Student: The target is a bacterial lactate dehydrogenase, possibly just one domain of it: MDVLLGQIREGLDYLTIQGKKVNKIKMNPNIFEKMTNKLMDVEVSDGAITVFGITIEADKNIEVYAFVMDEVT

The starting design is an 80-residue minibinder: SELMRRLREELFKRYRDDEIYQDNFERNYERWSRRIREAKSEEERREVLRKIIETAILQSPQAPSNFEDLVEEILEKLLN

Predicted structure:
Amino acid sequence: MDVLLGQIREGLDYLTIQGKKVNKIKMNPNIFEKMTNKLMDVEVSDGAITVFGITIEADKNIEVYAFVMDEVT
Amino acid sequence: SELMRRLREELFKRYRDDEIYQDNFERNYERWSRRIREAKSEEERREVLRKIIETAILQSPQAPSNFEDLVEEILEKLLN
């Protein structure tokens, strides 16, 4: 889990340098559960928690994790 | 507890301009204080505190990629 969170931090930094704004992170439900079990009594609001100041939510269609950048329709 | 008070002081110094972070920390303060008080050994208390520090740091937008090193640094500071 620590390696994955480190990779997410680095990915967020990279995207910021590229001028991207990350809206949220989607994560495989099994990996999401491992992450929440690592954290001390964090409240999961609407199936999401905050890590690195970014909302992370479980999504069964995601194999590992994915950054979701702002998208204006 | 005294450990939670010291943790709050340390983290609020590091993130003093981040009201959202500080509010999130305060929402957890009572619950985390209870977990420390419920620990039955020094070893259990140390591990509970480590997990609390890790959780608190990971909520920050400023958490570094090597956050585990910062967790251990703060843990040793609070216990020494």

Where do they meet?

Tutor: All the structures and binding changes here come from computational prediction, not measurement. The binder's second and third helices gather around a target loop: Trp32 and Thr55 hydrogen-bond to the backbone of target Met40, Ile52 rests against that methionine, and Arg35 forms a salt bridge with target Asp41. Binder Leu58 and Gln59 pair backbone to backbone with target Phe52 and Gly53. The binder's next loop and fourth helix lie along a target helix bearing Asp2, Leu5 and Arg9.

Each mutant is compared with the parent sequence, meaning the best design so far.

Student: Consider E54A, T55I and P61I together. Do they raise, lower or preserve binding?

Tutor: They are predicted to lower it. In the parent, Glu54 forms a salt bridge with target Lys38, Thr55 bonds to target Met40, and Pro61 leans on target Gly53. The mutant cannot be placed reliably, so its contacts are unknown. Isoleucine lacks threonine's hydroxyl, but any of the replacements could be responsible.

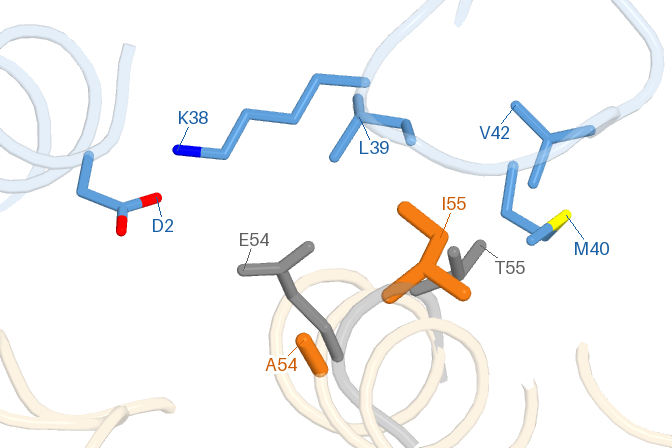
Binder T55I and E54A, with old side chains gray and new ones orange, beside target Asp2, Lys38, Leu39, Met40 and Val42 in blue. These views use one predicted model apiece and draw its polar contacts as dashes; some don't hold up in repeat predictions, and the text doesn't count them.

Student: So if I introduce R35K, L58I and P61T, does binding go down?

Tutor: Yes, predicted binding drops, and no dependable arrangement emerges. Lysine keeps Arg35's charge but may pair less well with target Asp41. Isoleucine branches closer to the backbone than Leu58, which fits against target Leu5 and Phe52, and losing Pro61 may loosen the binder's loop. These effects cannot be separated.

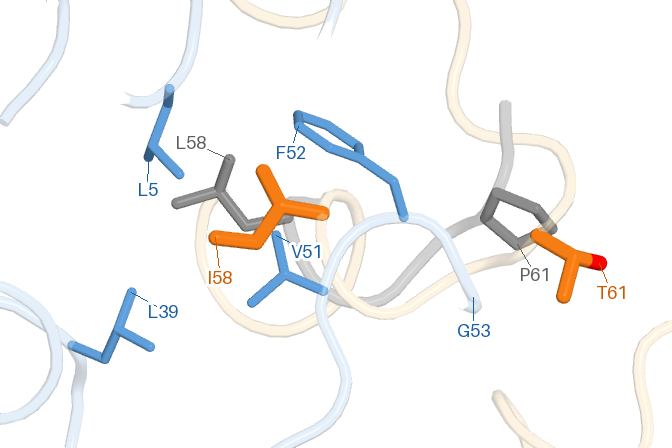
Binder L58I and P61T near target Leu5, Leu39, Val51, Phe52 and Gly53.

Student: How does S33D alter the way the binder recognises the target?

Tutor: Modelled recognition is essentially unchanged. Neither serine nor aspartate makes lasting contact from this spot on the second helix, and the parent sequence stays.

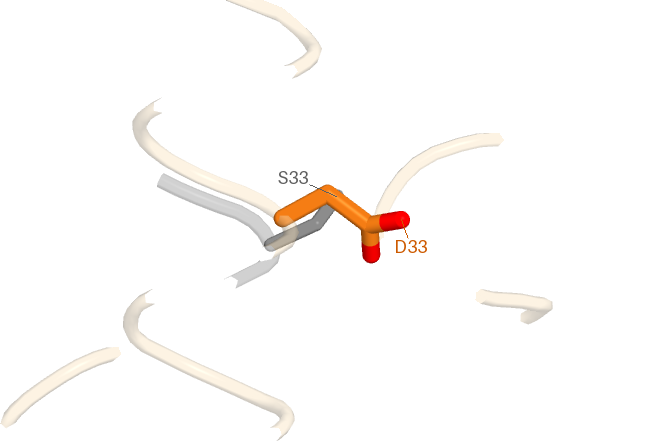
Binder S33D, with no target residue near enough to draw.

Student: Gain, loss or no change from E54D, T55V and Q62N?

Tutor: A predicted loss, with the mutant's placement uncertain. Aspartate has less reach toward target Lys38, while binder Gln62 only grazes target Arg9 to begin with. Valine resembles threonine in shape but cannot supply its hydrogen bond to target Met40, a plausible cause that this mutant does not isolate.

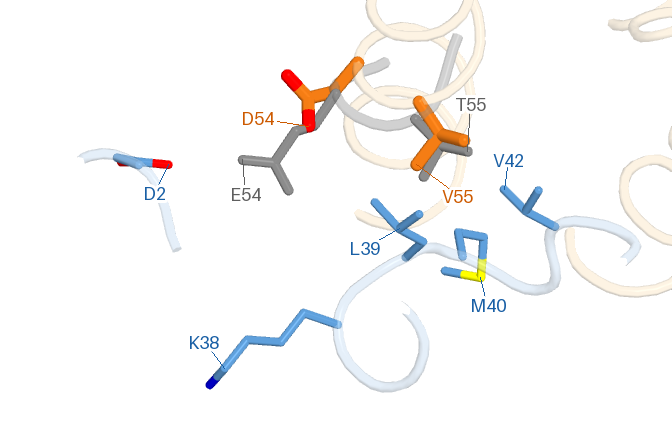
Binder T55V and E54D near target Asp2, Lys38, Leu39, Met40 and Val42.

Student: I only have budget for mutants that improve binding. Does T55L with P64S and E68F qualify?

Tutor: It doesn't; computed binding goes down, and the new contacts are unresolved. Leucine removes the hydroxyl facing target Met40, serine may relax the loop near target Arg9, and phenylalanine puts a nonpolar ring where Glu68 meets target Asp2. Each could contribute.

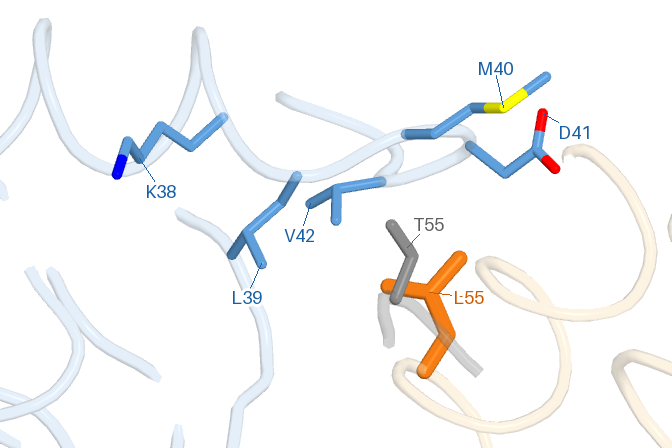
Binder T55L beside target Lys38, Leu39, Met40, Asp41 and Val42.

Student: What does K51R do to the strength of the complex?

Tutor: Nothing notable in the model. Lys51, on the third helix, bonds to the backbone of target Asn37. Arginine keeps that bond and adds one to target Leu39, but binder Arg31 loses its bond to the backbone of target Asp41. The changes may offset each other, and lysine stays.

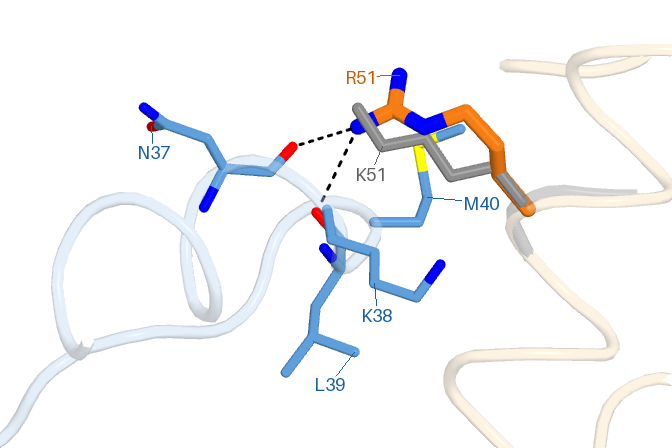
Binder K51R beside target Asn37, Lys38, Leu39 and Met40.

Student: Consider S60M, P61R and F67L. Is binding raised, lowered or preserved?

Tutor: Preserved, by prediction. Met60 only skims the target, as serine does. Arg61 keeps the backbone bond to target Arg9 but leaves target Gly53, and Leu67 gives up phenylalanine's contacts with target Asp2 and Leu5. Those contacts seem dispensable in this combination, though nothing is carried forward.

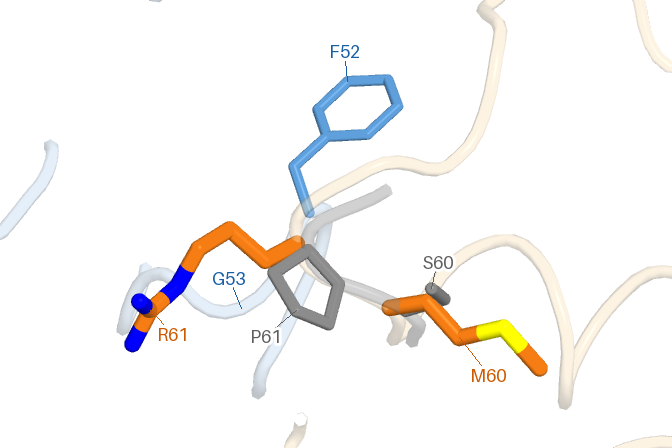
Binder P61R and S60M near target Phe52 and Gly53.

Student: If I introduce A63F alone, does binding go down?

Tutor: Yes, it is expected to drop. Ala63, in the binder's loop, nestles against target Phe52 while its backbone bonds to target Arg9. With phenylalanine, no convincing complex appears, which suggests there is too little room for a ring.

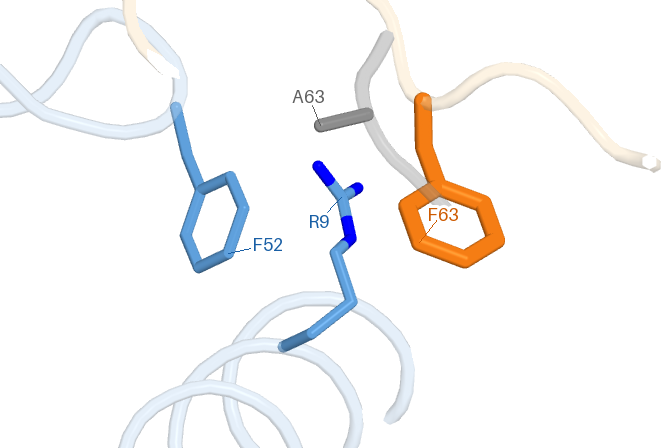
Binder A63F near target Arg9 and Phe52.

Student: How does Q59K alter recognition?

Tutor: Predicted recognition improves. Gln59, at the end of the third helix, bonds to target Gly53 through its backbone. Lysine's side chain reaches the backbone of target Thr50, and that hydrogen bond may explain the gain. Elsewhere, binder Ser65 picks up target Gly6, while binder Leu58 loses target Leu5. Q59K enters the parent sequence.

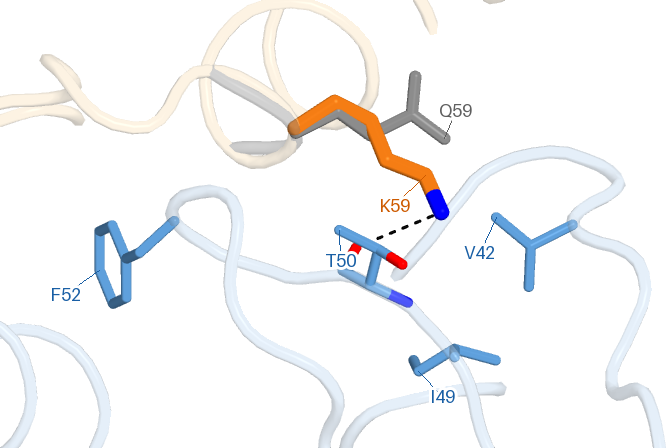
Binder Q59K among target Val42, Ile49, Thr50 and Phe52.

Student: Gain, loss or no change from A63S?

Tutor: A computed loss. Serine still touches target Phe52, and binder Pro61 now does too, but the backbone bond from position 63 to target Arg9 disappears, as does binder Ser65's contact with target Gly6. The added hydroxyl may nudge the loop away from the target helix.

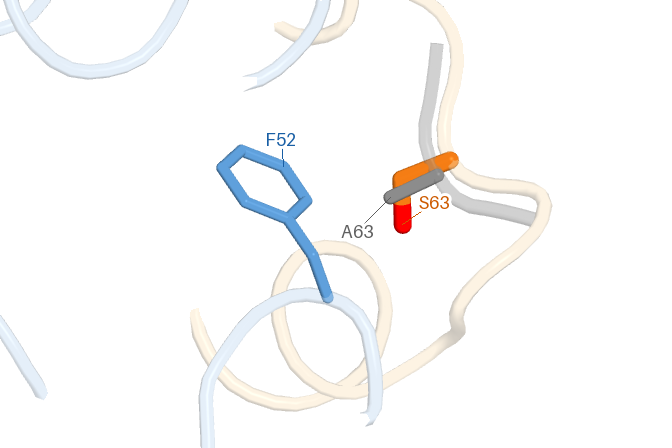
Binder A63S beside target Phe52.

Student: Does a mutant with I52L, S60D and F67Y earn a place in my budget?

Tutor: It doesn't; predicted binding falls sharply, leaving no trustworthy structure. Leucine reshapes a side chain that meets target Met40, aspartate brings charge near nonpolar target Phe52, and tyrosine adds a hydroxyl near target Asp2 and Leu5. Which matters most is unclear.

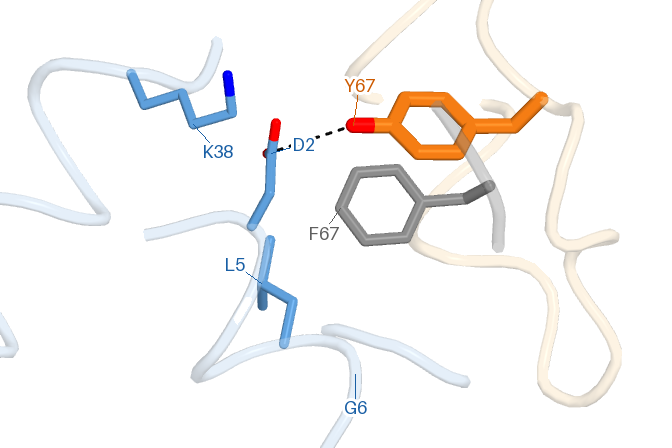
Binder F67Y near target Asp2, Leu5, Gly6 and Lys38.

Student: What does I20L do to the strength of the complex?

Tutor: Nothing notable is predicted. Both side chains are nonpolar and equal in size, and neither engages the target steadily from the second helix. The parent is unchanged.

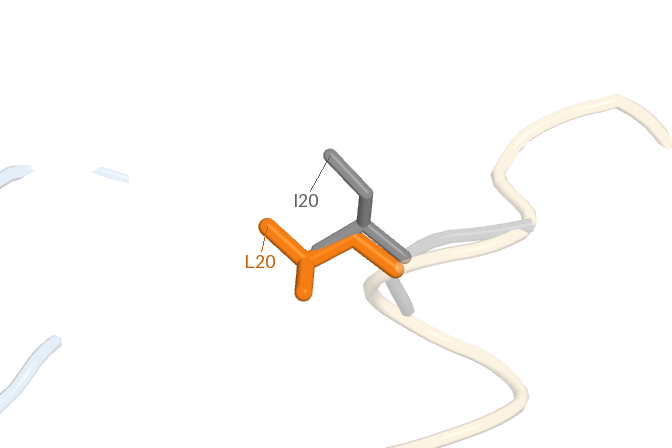
Binder I20L, with no target residue within drawing range.

Student: Consider T55W, S60W and Q62Y. Do they raise, lower or preserve binding?

Tutor: They lower it greatly in the model, which finds no reliable fit. Thr55 sits against target Leu39 and Met40, where tryptophan probably crowds the loop. Ser60 and Gln62 only brush the target, but large rings there could interfere as well.

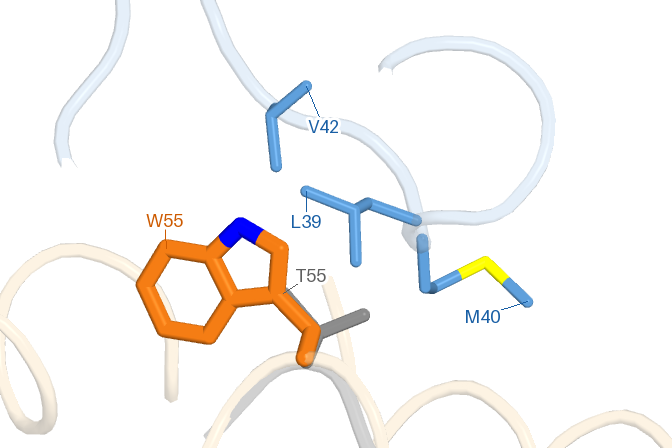
Binder T55W, overlaid on the parent's pose, with target Leu39, Met40 and Val42.

Student: So if I introduce E68T, does binding go down?

Tutor: No, predicted binding holds steady. Glu68, on the fourth helix, puts a negative charge beside target Asp2. Threonine keeps the contact without the repulsion, but that relief apparently counts for little by itself, so the parent stays.

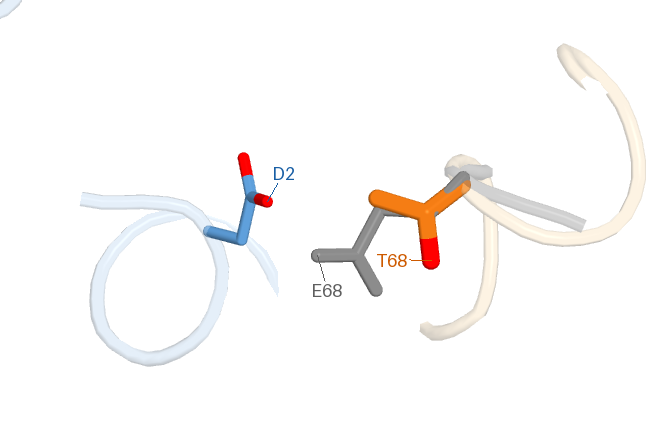
Binder E68T beside target Asp2.

Student: How do Y21L, R27Y and E68T together alter recognition?

Tutor: Modelled recognition improves greatly. On the second helix, Arg27 has no regular partner, whereas Tyr27 hydrogen-bonds to target Glu43. Binder Arg31 also gains salt bridges with target Asp41 and Glu43. Position 21 has no steady contact before or after, and Thr68 still touches target Asp2. Since E68T alone is neutral, the other replacements probably matter. Tyr27 offers the most visible explanation, though Leu21 could act indirectly. All three join the parent sequence.

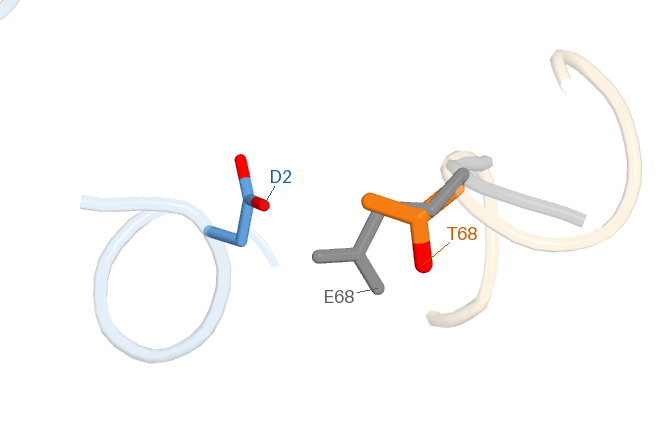
Binder E68T, from the combined mutant, beside target Asp2.

Student: Gain, loss or no change from K51Y, K59T and S60L?

Tutor: A large predicted loss, with no clear binding arrangement. The parent's Lys51 and Lys59 donate hydrogen bonds to the backbones of target Asn37 and Thr50. Rigid tyrosine and short threonine probably cannot reproduce them, and Leu60 adds bulk near target Phe52. No single replacement can be blamed.

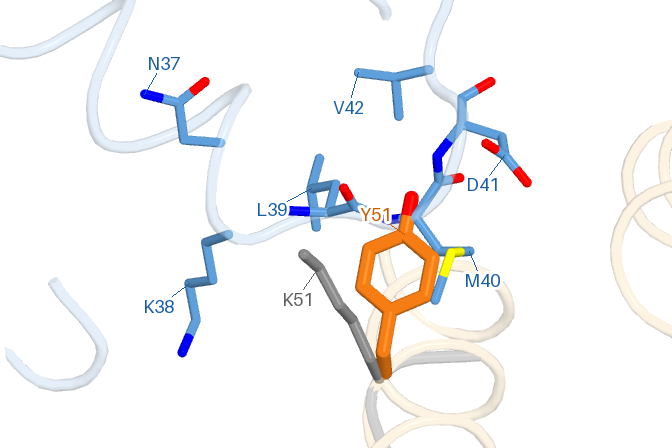
Binder K51Y, overlaid on the parent's pose, with target Asn37 through Val42.

Student: On my budget, does I20L with E54L and A63S qualify?

Tutor: It qualifies; predicted binding goes up. Leu54 gives up glutamate's salt bridge with target Lys38, but removes a like charge near target Asp2 and settles against nonpolar target Leu39. Leu20 lightly brushes target Thr50 and Gly53, and Ser63 stays against target Phe52. Binder Phe67 also reaches that ring, while binder Lys59 loses its bond to target Thr50.

Alone, I20L is neutral and A63S unfavorable, so E54L is the likeliest contributor, although those comparisons use an earlier parent. Here Ala63 already lacks its bond to target Arg9, so serine may cost less. All three are kept.

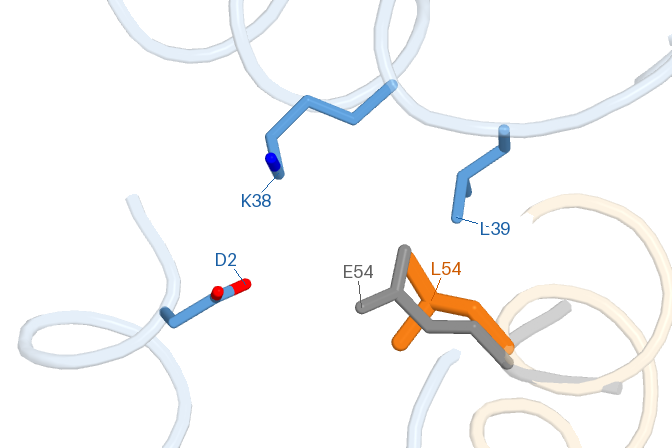
Binder E54L near target Asp2, Lys38 and Leu39.

Student: Which design comes out best overall?

Tutor: That one, carrying I20L, Y21L, R27Y, E54L, Q59K, A63S and E68T. Its interface is modelled with confidence, and it is predicted to bind far better than the start. Its sequence is: SELMRRLREELFKRYRDDELLQDNFEYNYERWSRRIREAKSEEERREVLRKIILTAILKSPQSPSNFTDLVEEILEKLLN

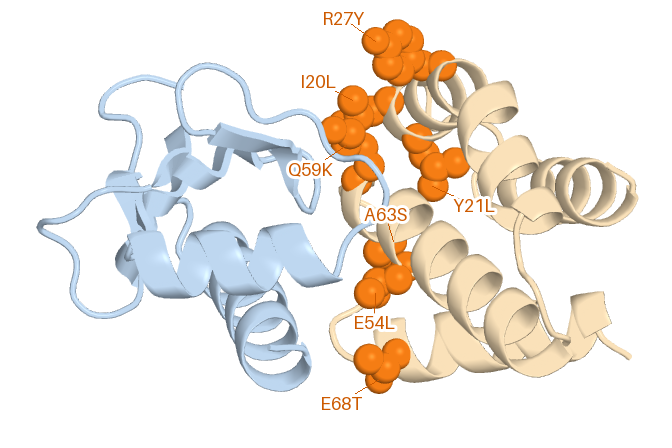
The whole final complex, with the target pale blue, the binder pale orange and side chains that differ from the start as orange spheres.

Student: So what does this target want from a binder?

Tutor: The predictions favor hydrogen-bond donors facing the target's loop backbone, with nonpolar packing around its Leu39 and Met40. Binder Trp32, Lys51 and Thr55 supply the donors, and Ile52 and Leu54 add packing. The target's acidic Asp41 and Glu43 suit positive or hydrogen-bonding partners, here Arg31, Arg35 and Tyr27.

Along target Thr50 to Gly53, the predictions favor backbone pairing from binder Leu58 and Lys59, and that long lysine is the only replacement that helps by itself. Target Phe52 takes a mostly nonpolar surround from Leu58, Pro61 and Phe67, with a small residue at binder position 63. Near target Asp2, the best design is uncharged at positions 54 and 68, though neutralising 68 alone makes little difference.

Avoid a bulky ring at 63, and be wary of replacing Thr55: every mutant that does so fares worse, although each carries other changes too. The same caution applies to aspartate at 60, or to giving up Lys51 and Lys59 together.